Nanobody substitutions against a YCII-related domain-containing protein

The target, a YCII-related domain-containing protein from Hyphomicrobiales: MKHYVCRLLGPRPTFPQDMTPQEAAIMQAHVAYCGELLRTGKALIFGPVADPAGVWGLGVLQLPDDADPQAIIVDDPVIKADAGFTYQVMPMLRAATKETC

The starting nanobody, numbered sequentially along its chain: DVQLVESGGGLVQAGGSLGLSCAASGTISDVKEMGWYRQAPGKQREMVATSLTEDLLRYADSAKGRFTISRDNAKNTVYLQMNSLKPEDTAVYYCNYLQYRGSLAAPAYWGQGTQVTVSS

Predicted starting complex, target first:
């Protein structure tokens, strides 16, 4: 298993405060997609991070060694909508989970 | 739903001070961001200061060193102390409340705004 930190960035610095109805629908689909990743064990955690430089969405993926995390990213409704949302995807050098003890 | 009531705006001379407050009521979330935005005539609404947690605060560059955001979670109230006010601070100031549900999915609630006018 390999692990990846995914950092979701909004389309502008004023997001989500000025979220449009169209963007709200995109985010609703994104939350559902994240929920499915959690249910199937492909993701370990999702949540907004209180960063002094601005809030961003954390996701931690857990995938087989031969899996490409980009396949998960391109299928996310938030990316498929082409609405200015971006992901930074960084492999973790090591992950300690509750099952490693 | 969340309702926001702002108070404390008004007319002040350059170099003066004002304190704003905003009380939130209704269905209040434990996971929330509260803050202040402003909009001058002919300009876009911009962030002034936000409280991500009681201890983790963000300021616009224009506000740093002059404005102080604070909040009282027991009262669901956010405050903005504005010092050394300048005519360019003249704007309608809006209270904002974000209810984080997941990732960046955070419904936003806005107050009706309070006018701040800084005369030279």
């Amino acid at each position: 298993m390999k692990h990846y930190v995914c950092r979701l960035l909004g389309p502008r610095p004023t997001f989500p405060q000025d979220m449009t109805p169209q963007e709200a629908a995109i985010m609703q689909a994104h939350v559902a997609y994240c929920g499915e990743l959690l249910r199937t064990g492909k993701a370990l955690i999702f949540g907004p991070v209180a960063d002094p430089a601005g809030v961003w969405g954390l996701g931690v993926l857990q995938l087989p060694d031969d899996a490409d995390p980009q396949a998960i990213i391109v299928d996310d409704p938030v990316i498929k909508a082409d609405a200015g949302f971006t992901y930074q995807v960084m492999p973790m050098l090591r992950a300690a989970t509750k099952e490693t003890c | 739903d969340v309702q926001l009531v702002e108070s404390g705006g008004g007319l002040v001379q350059a170099g003066g001070s004002l304190g704003l407050s905003c009380a939130a009521s209704g269905t209040i979330s434990d996971v929330k961001e509260m803050g202040w935005y402003r909009q001058a005539p002919g300009k876009q609404r911009e962030m002034v200061a936000t409280s991500l947690t009681e201890d983790l605060l963000r300021y616009a560059d224009s506000a740093k060193g002059r404005f102080t955001i604070s909040r009282d979670n027991a009262k669901n109230t956010v405050y903005l102390q504005m010092n050394s006010l300048k005519p360019e601070d003249t704007a309608v100031y809006y209270c904002n409340y974000l209810q984080y549900r997941g990732s960046l999915a955070a419904p936003a609630y806005w107050g009706q705004g309070t006018q701040v006018t800084v005369s030279s």

All structures and binding outcomes here come from computation, and none has been measured.

1. Q: In the starting binder, Arg58 of CDR2 rests against target Pro52, and Ala105 of CDR3 against target Met27. What do R58Y and A105M do together? A: The variant ranks far worse, with no reliable placement on the target. Losing the flexible arginine or crowding the alanine's site could be responsible. The starting binder remains the working design.

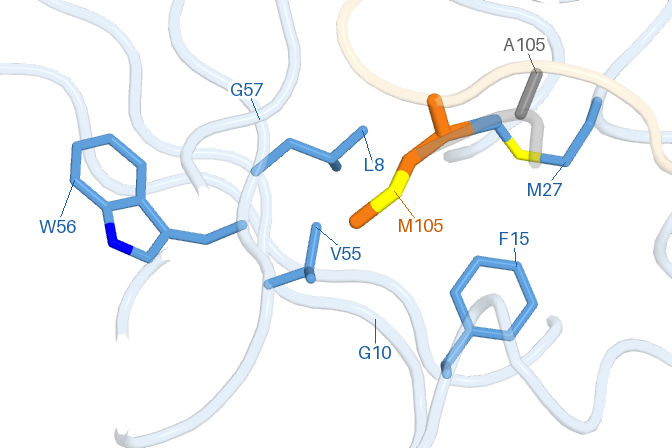
A105M near target Phe15, Met27 and Trp56, with the old side chain gray, the new one orange and target residues blue. Each close-up shows one of several predicted models, with close polar atoms joined by dashes; the text counts only contacts that most of the models share.

2. Q: Binder Ala106 in CDR3 contacts target Pro16. How does A106P fare alone? A: It brings a large predicted loss and an uncertain pose, so it is dropped. Proline restricts the backbone, which may not suit the loop as it sits in this design.

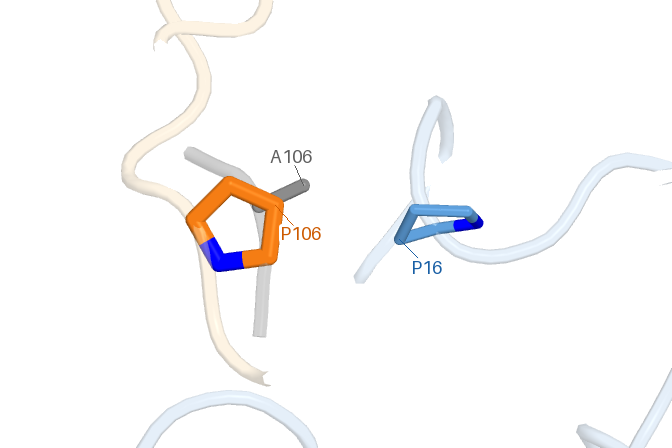
A106P beside target Pro16.

3. Q: The binder's CDR2 meets a target loop, with Leu52 on target Ala50 and Arg58 on target Pro52. What follows from L52Y with R58F? A: Predicted binding is much weaker, and Leu52 and Arg58 stay. No dependable pose emerges. Aromatic rings can stack on proline, but this pair may be too bulky here.

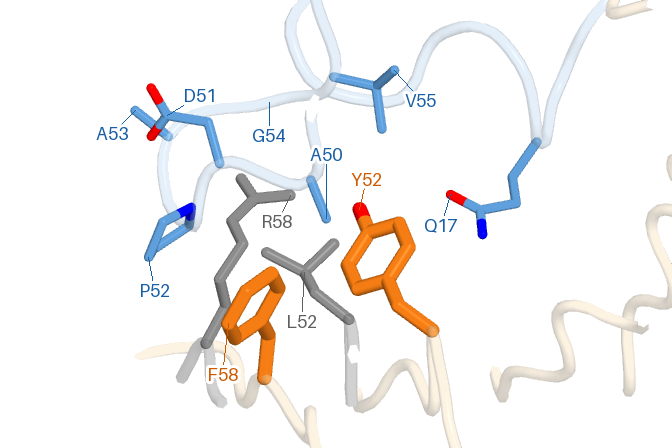
L52Y and R58F along the target loop from Ala50 to Val55.

4. Q: Binder Glu33 in CDR1 hydrogen-bonds to target Gln17. In CDR3, Asn96 grazes that glutamine and Ala106 touches target Pro16. How does the combination E33F, N96D and A106N rank? A: Far worse, and it is set aside. Its placement is unresolved. A ring and a new charge near target Gln17 might be awkward, but no single substitution can be blamed.

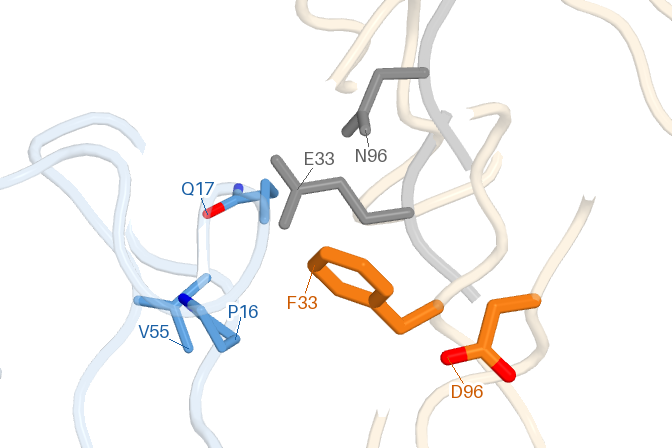
E33F and N96D near target Pro16, Gln17 and Val55.

5. Q: In the binder's CDR3, Leu98 lies against target Pro16 and Gln17, and Ala108 also touches that glutamine. What is predicted for L98F with A108T? A: The variant comes out far behind and is discarded. Without a trustworthy pose, crowding by the phenylalanine is only a guess.

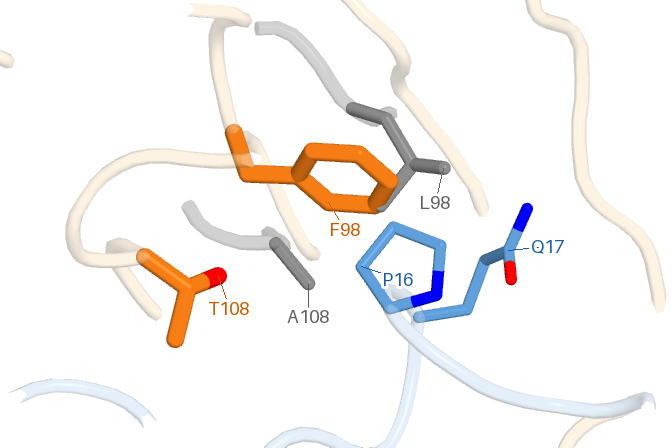
L98F and A108T beside target Pro16 and Gln17.

6. Q: Binder Leu52 contacts target Ala50, Leu98 contacts target Pro16 and Gln17, and Ala105 contacts target Met27. What happens with L52N, L98I and A105Q? A: The variant is predicted to bind far more weakly, leaving the working design unchanged. It finds no convincing position. Asparagine and glutamine put polar amides where nonpolar side chains met, which may be costly.

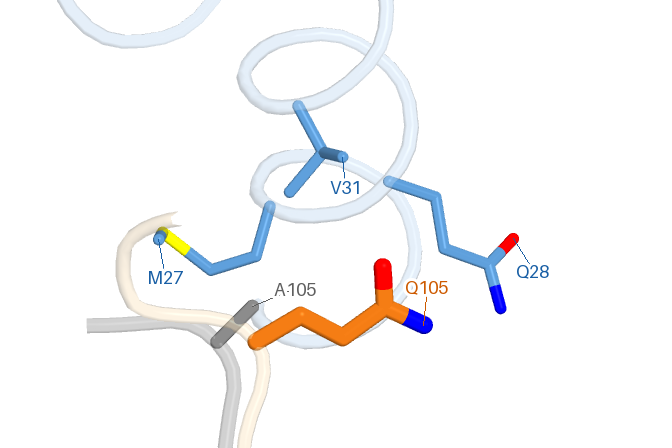
A105Q near target Met27, Gln28 and Val31.

7. Q: Binder Leu56 in CDR2 sits on target Ala50 and Pro52. Does L56I, a swap between isomers, matter? A: It ranks better and becomes the working design. Ile56 touches the same residues, so the contacts do not explain the gain. Branching closer to the backbone may fit this nonpolar patch more snugly.

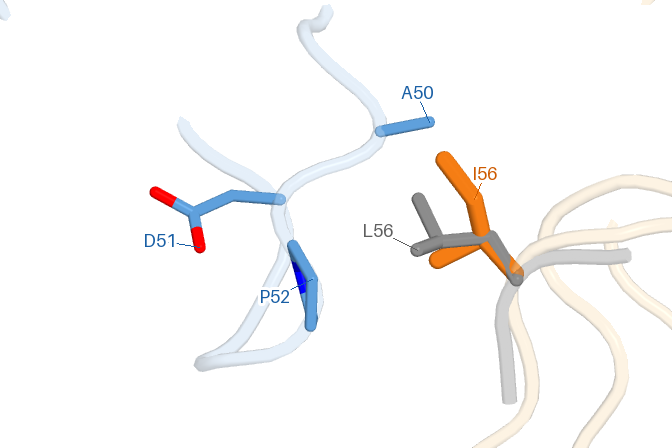
L56I beside target Ala50, Asp51 and Pro52.

8. Q: Binder Arg58 now hydrogen-bonds to the backbone of target Pro52 and lies against target Pro52 and Gly54. Ser103 in CDR3 hydrogen-bonds to target His30. What do R58V and S103Q bring? A: A large predicted loss, and neither is kept. The pose is in doubt, but valine's side chain cannot supply the arginine's hydrogen bond, a plausible contributor.

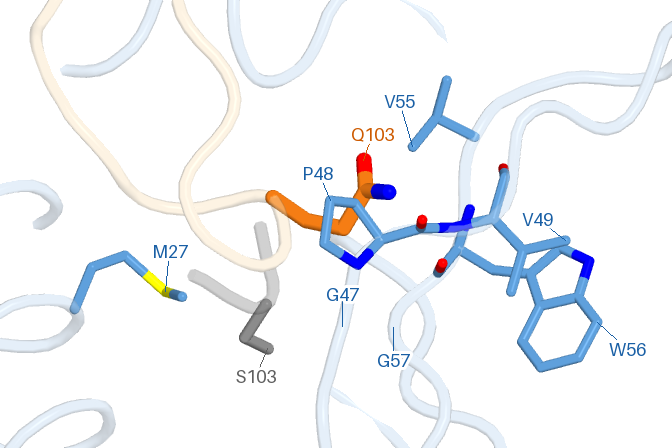
S103Q, overlaid on the earlier design's pose, near target Met27, Pro48 and Trp56.

9. Q: In the binder's CDR3, Tyr100 covers target Pro48 and Val55, while Ala105 touches target Met27. Where do Y100M and A105Q leave the design? A: Far behind in the prediction, so both are dropped. No credible complex results. Methionine lacks a flat ring to lay against proline, though A105Q, seen in an earlier loss, could equally be the cause.

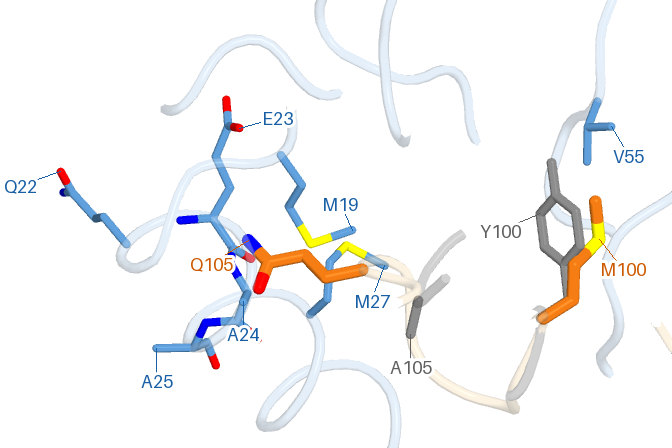
Y100M and A105Q, overlaid on the earlier design's pose, with target Met19, Met27 and Val55.

10. Q: Binder Ile56 contacts target Ala50 and Pro52, and Leu98 contacts target Pro16 and Gln17. How do the aromatic substitutions I56F and L98Y fare? A: They rank far worse and are not retained. The binder's placement is unreliable; one or both sites may lack room for a ring.

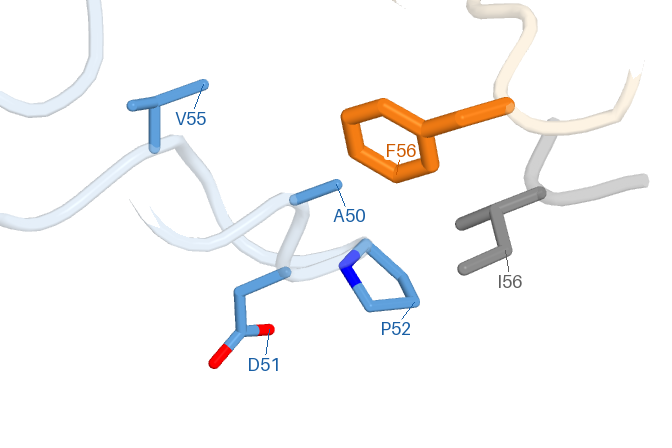
I56F near target Ala50, Pro52 and Val55.

11. Q: Binder Leu104 in CDR3 nestles among target Leu8, Phe15, Met27, Val55 and Trp56, with Leu98 still on target Pro16 and Gln17. What is the effect of L98N with L104I? A: Predicted binding is far weaker, and both leucines stay. With no settled pose, either added polarity at 98 or altered branching at 104 could explain it.

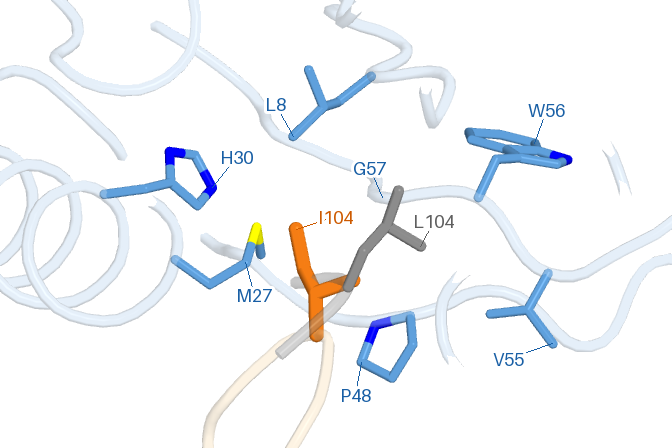
L104I among target Leu8, Met27, Val55 and Trp56.

12. Q: Binder Glu33 now only brushes target Gln17 and Val55, Tyr100 rests on target Pro48 and Val55, and Ser103 hydrogen-bonds to target His30. What comes of E33I, Y100W and S103L? A: The variant comes out ahead in the prediction, and all three are carried forward. The pose shifts: Ile33 meets target Gln17, Trp100 spans target Pro16 and Pro48, and Leu103 reaches target Val31 and Phe46. Binder Met47 gains contact with target Thr14, Arg58 with target Pro13, and Thr50 hydrogen-bonds to target Gln17. Binder Tyr37 lets go of that glutamine, and Leu52 of target Val55. Greater nonpolar contact probably helps, although the credit belongs to the set.

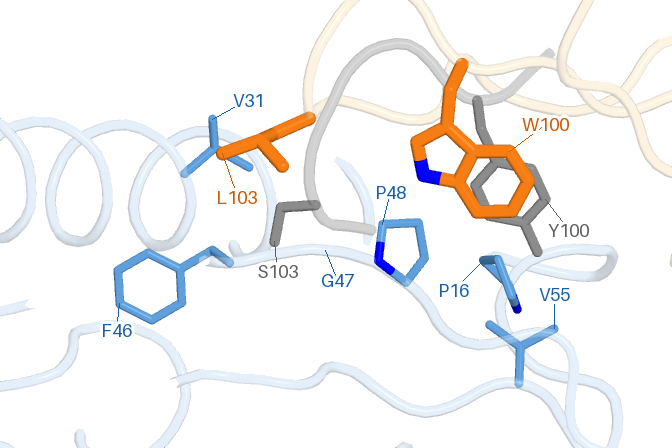
Y100W and S103L, with the old binder overlaid on the new pose, near target Pro16, Val31, Phe46 and Pro48.

13. Q: Binder Ile56 touches target Pro52, and Trp100 touches target Pro16 and Pro48. What about I56Y with W100I? A: This is a large predicted loss, and the working design stands. The pose is uncertain. Earlier variants adding a ring at 56 or removing one at 100 also fell behind, but neither change is tested alone.

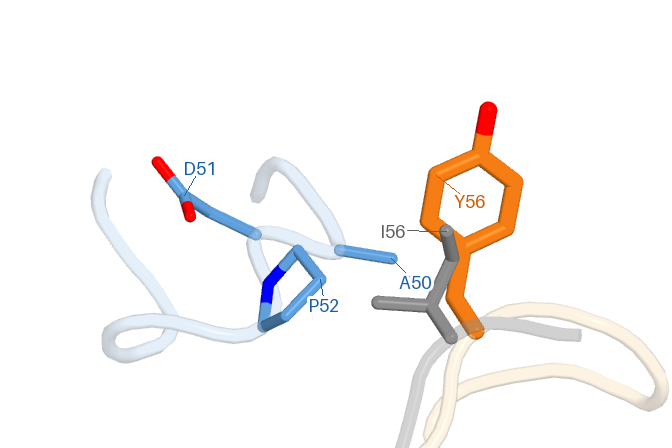
I56Y beside target Ala50, Asp51 and Pro52.

14. Q: Binder Asp55 in CDR2 has no lasting target contact, and Ala108 scarcely reaches target Gln17. What do D55T and A108I do? A: The variant is predicted to bind more tightly and becomes the working design. Ile108 lies against target Gln17 and Met19, while Thr55 still makes no steady contact. Binder Tyr37 gains a hydrogen bond to target Asp18, and Ala105 picks up target Pro16 as Trp100 loses it. Isoleucine plausibly fills space that alanine left empty, though removing the charge at 55 may also count.

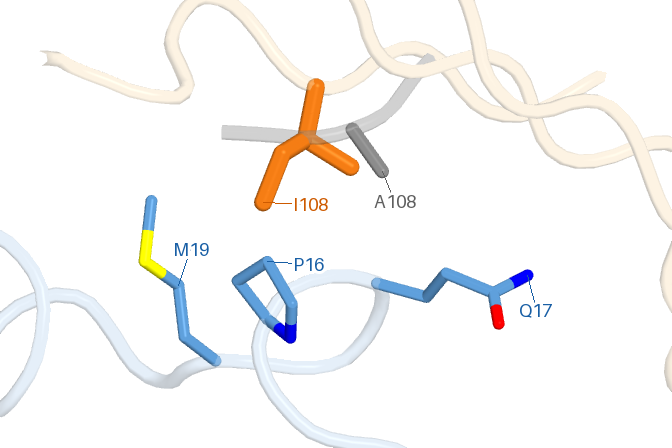
A108I near target Pro16, Gln17 and Met19.

15. Q: In the binder's CDR3, Leu98 contacts target Pro16, and Pro107 has no consistent partner. How does L98V with P107S rank? A: Better, and both join the working design. Val98 touches target Gln17, while Ser107 has no steady contact. Binder Tyr37 regains target Gln17 and Trp100 regains target Pro16. Binder Leu104 takes over target Phe46 from Leu103 and leaves target Gln28, and Arg58 leaves target Pro13. A smaller nonpolar residue at 98, a freer backbone at 107, or both may let the loop settle.

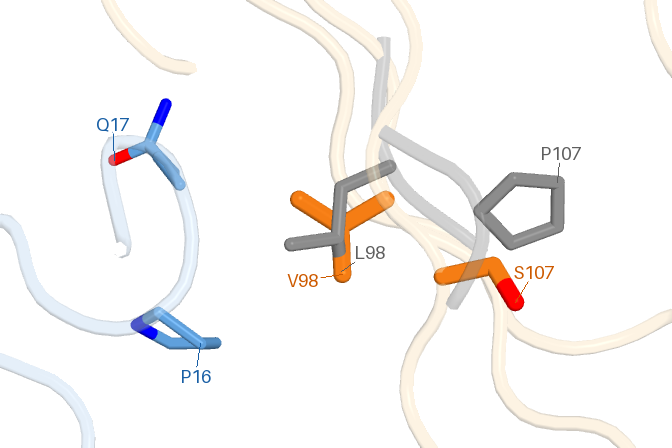
L98V and P107S with target Pro16 and Gln17.

16. Q: In the binder's CDR2, Thr50 touches and hydrogen-bonds to target Gln17. Arg58 bonds to the backbone of target Pro52 and lies along target Pro52 and Gly54. What follows from T50V and R58S? A: Predicted binding is weaker, so neither is kept. Val50, lacking a hydroxyl, hardly reaches target Gln17, which also loses its contact with binder Ile33 and its hydrogen bond with binder Asn96. Ser58 keeps the backbone bond but not the packing. The loss probably reflects a looser hold at one or both sites.

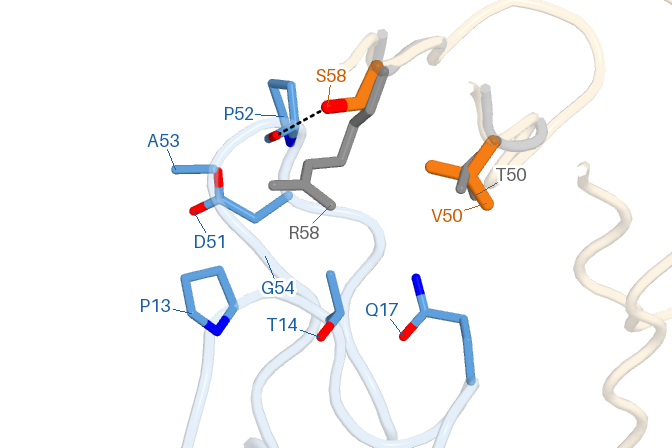
T50V and R58S near target Gln17, Pro52 and Gly54.

17. Q: Binder Ile33 touches target Gln17, Asn96 packs against it and hydrogen-bonds to both its side chain and backbone, and Arg58 holds target Pro52 and Gly54. What is the outcome of I33T, R58D and N96T? A: The variant ranks far worse and is discarded. In a shifted pose, Thr33 only skims target Gln17, and Asp58 and Thr96 have no steady contacts. Binder Tyr37 loses target Asp18, and Met47 loses target Thr14. New contacts, from binder Leu52 and Trp100 to target Val55 and from Leu103 to target Cys34, apparently cannot make up for the lost hydrogen bonds.

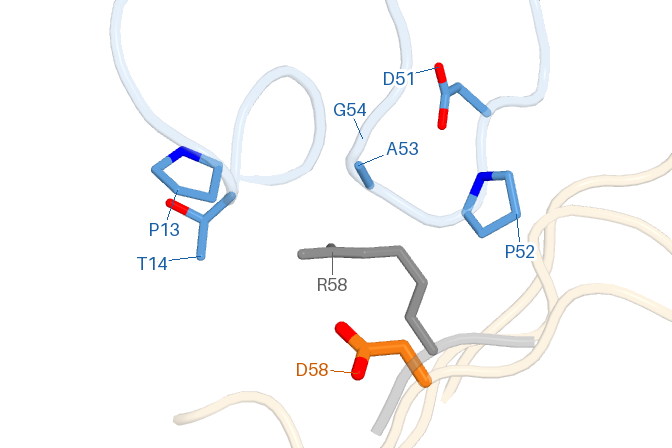
R58D near target Asp51, Pro52 and Gly54.

18. Q: Binder Ile28 in CDR1 makes no stable target contact, and Ala106 just grazes target Met19. How do I28T and A106P fare? A: They give a predicted gain and are kept. Pro106 sits against target Pro16, Met19 and Met27, while Thr28 has no steady contact. The proline's nonpolar ring is the likelier contributor, though it is not isolated here. A106P alone was a large predicted loss in variant 2, so the intervening substitutions and shifted pose may have made a place for it.

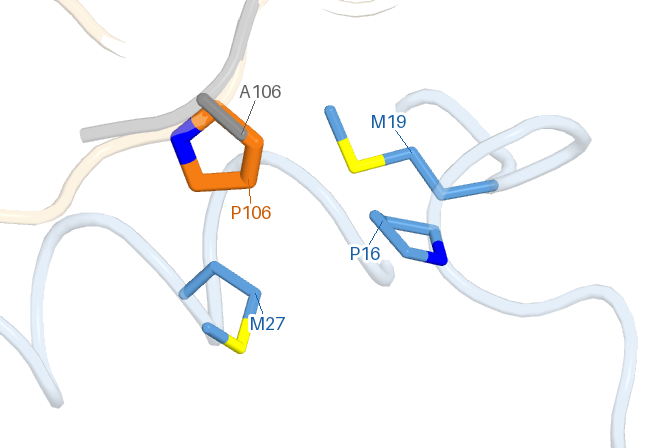
A106P among target Pro16, Met19 and Met27.

The best design overall carries I28T, E33I, D55T, L56I, L98V, Y100W, S103L, A106P, P107S and A108I. It ranks far better than the start, and its interface is predicted with confidence.

Its sequence: DVQLVESGGGLVQAGGSLGLSCAASGTTSDVKIMGWYRQAPGKQREMVATSLTETILRYADSAKGRFTISRDNAKNTVYLQMNSLKPEDTAVYYCNYVQWRGLLAPSIYWGQGTQVTVSS

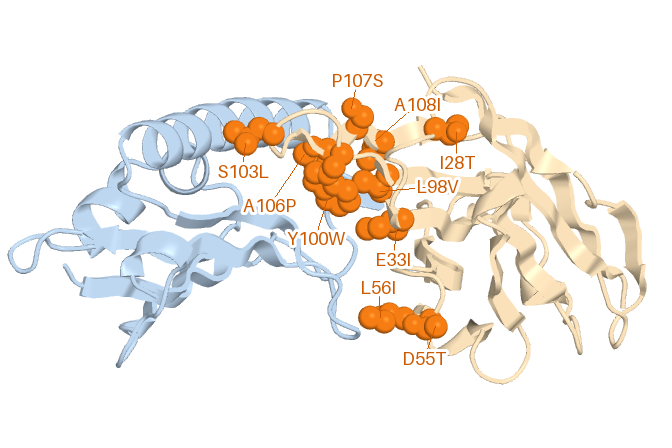
The final complex, with the target pale blue, the binder pale orange and side chains that differ from the start as orange spheres.

What does this target want? The predictions favor a binder that surrounds the helical target residue Gln17, with hydrogen bonds from Thr50 and Asn96 and nonpolar packing from Ile33, Val98 and Ile108. The binder's framework extends this hold, with Tyr37 bonding to target Asp18, Trp110 resting against it, and Met47 on target Thr14.

In CDR3, they favor a broad ring at 100, across target Pro16 and Pro48, and proline at 106, against target Pro16, Met19 and Met27, though the proline is favored only alongside the other substitutions. In CDR2, they favor aliphatic Leu52 and Ile56 on target Ala50 and Pro52, and the long Arg58, which both packs on that loop and bonds to its backbone. Binder positions 28, 55, 103 and 107 are not among the final contacts, so their value is less clear.

The predictions disfavor replacing Arg58, removing the hydrogen bonds to target Gln17, adding rings at 52, 56 or 98, giving up the ring at 100, and enlarging Ala105. These warnings come from combined substitutions, so each is tentative for any single position.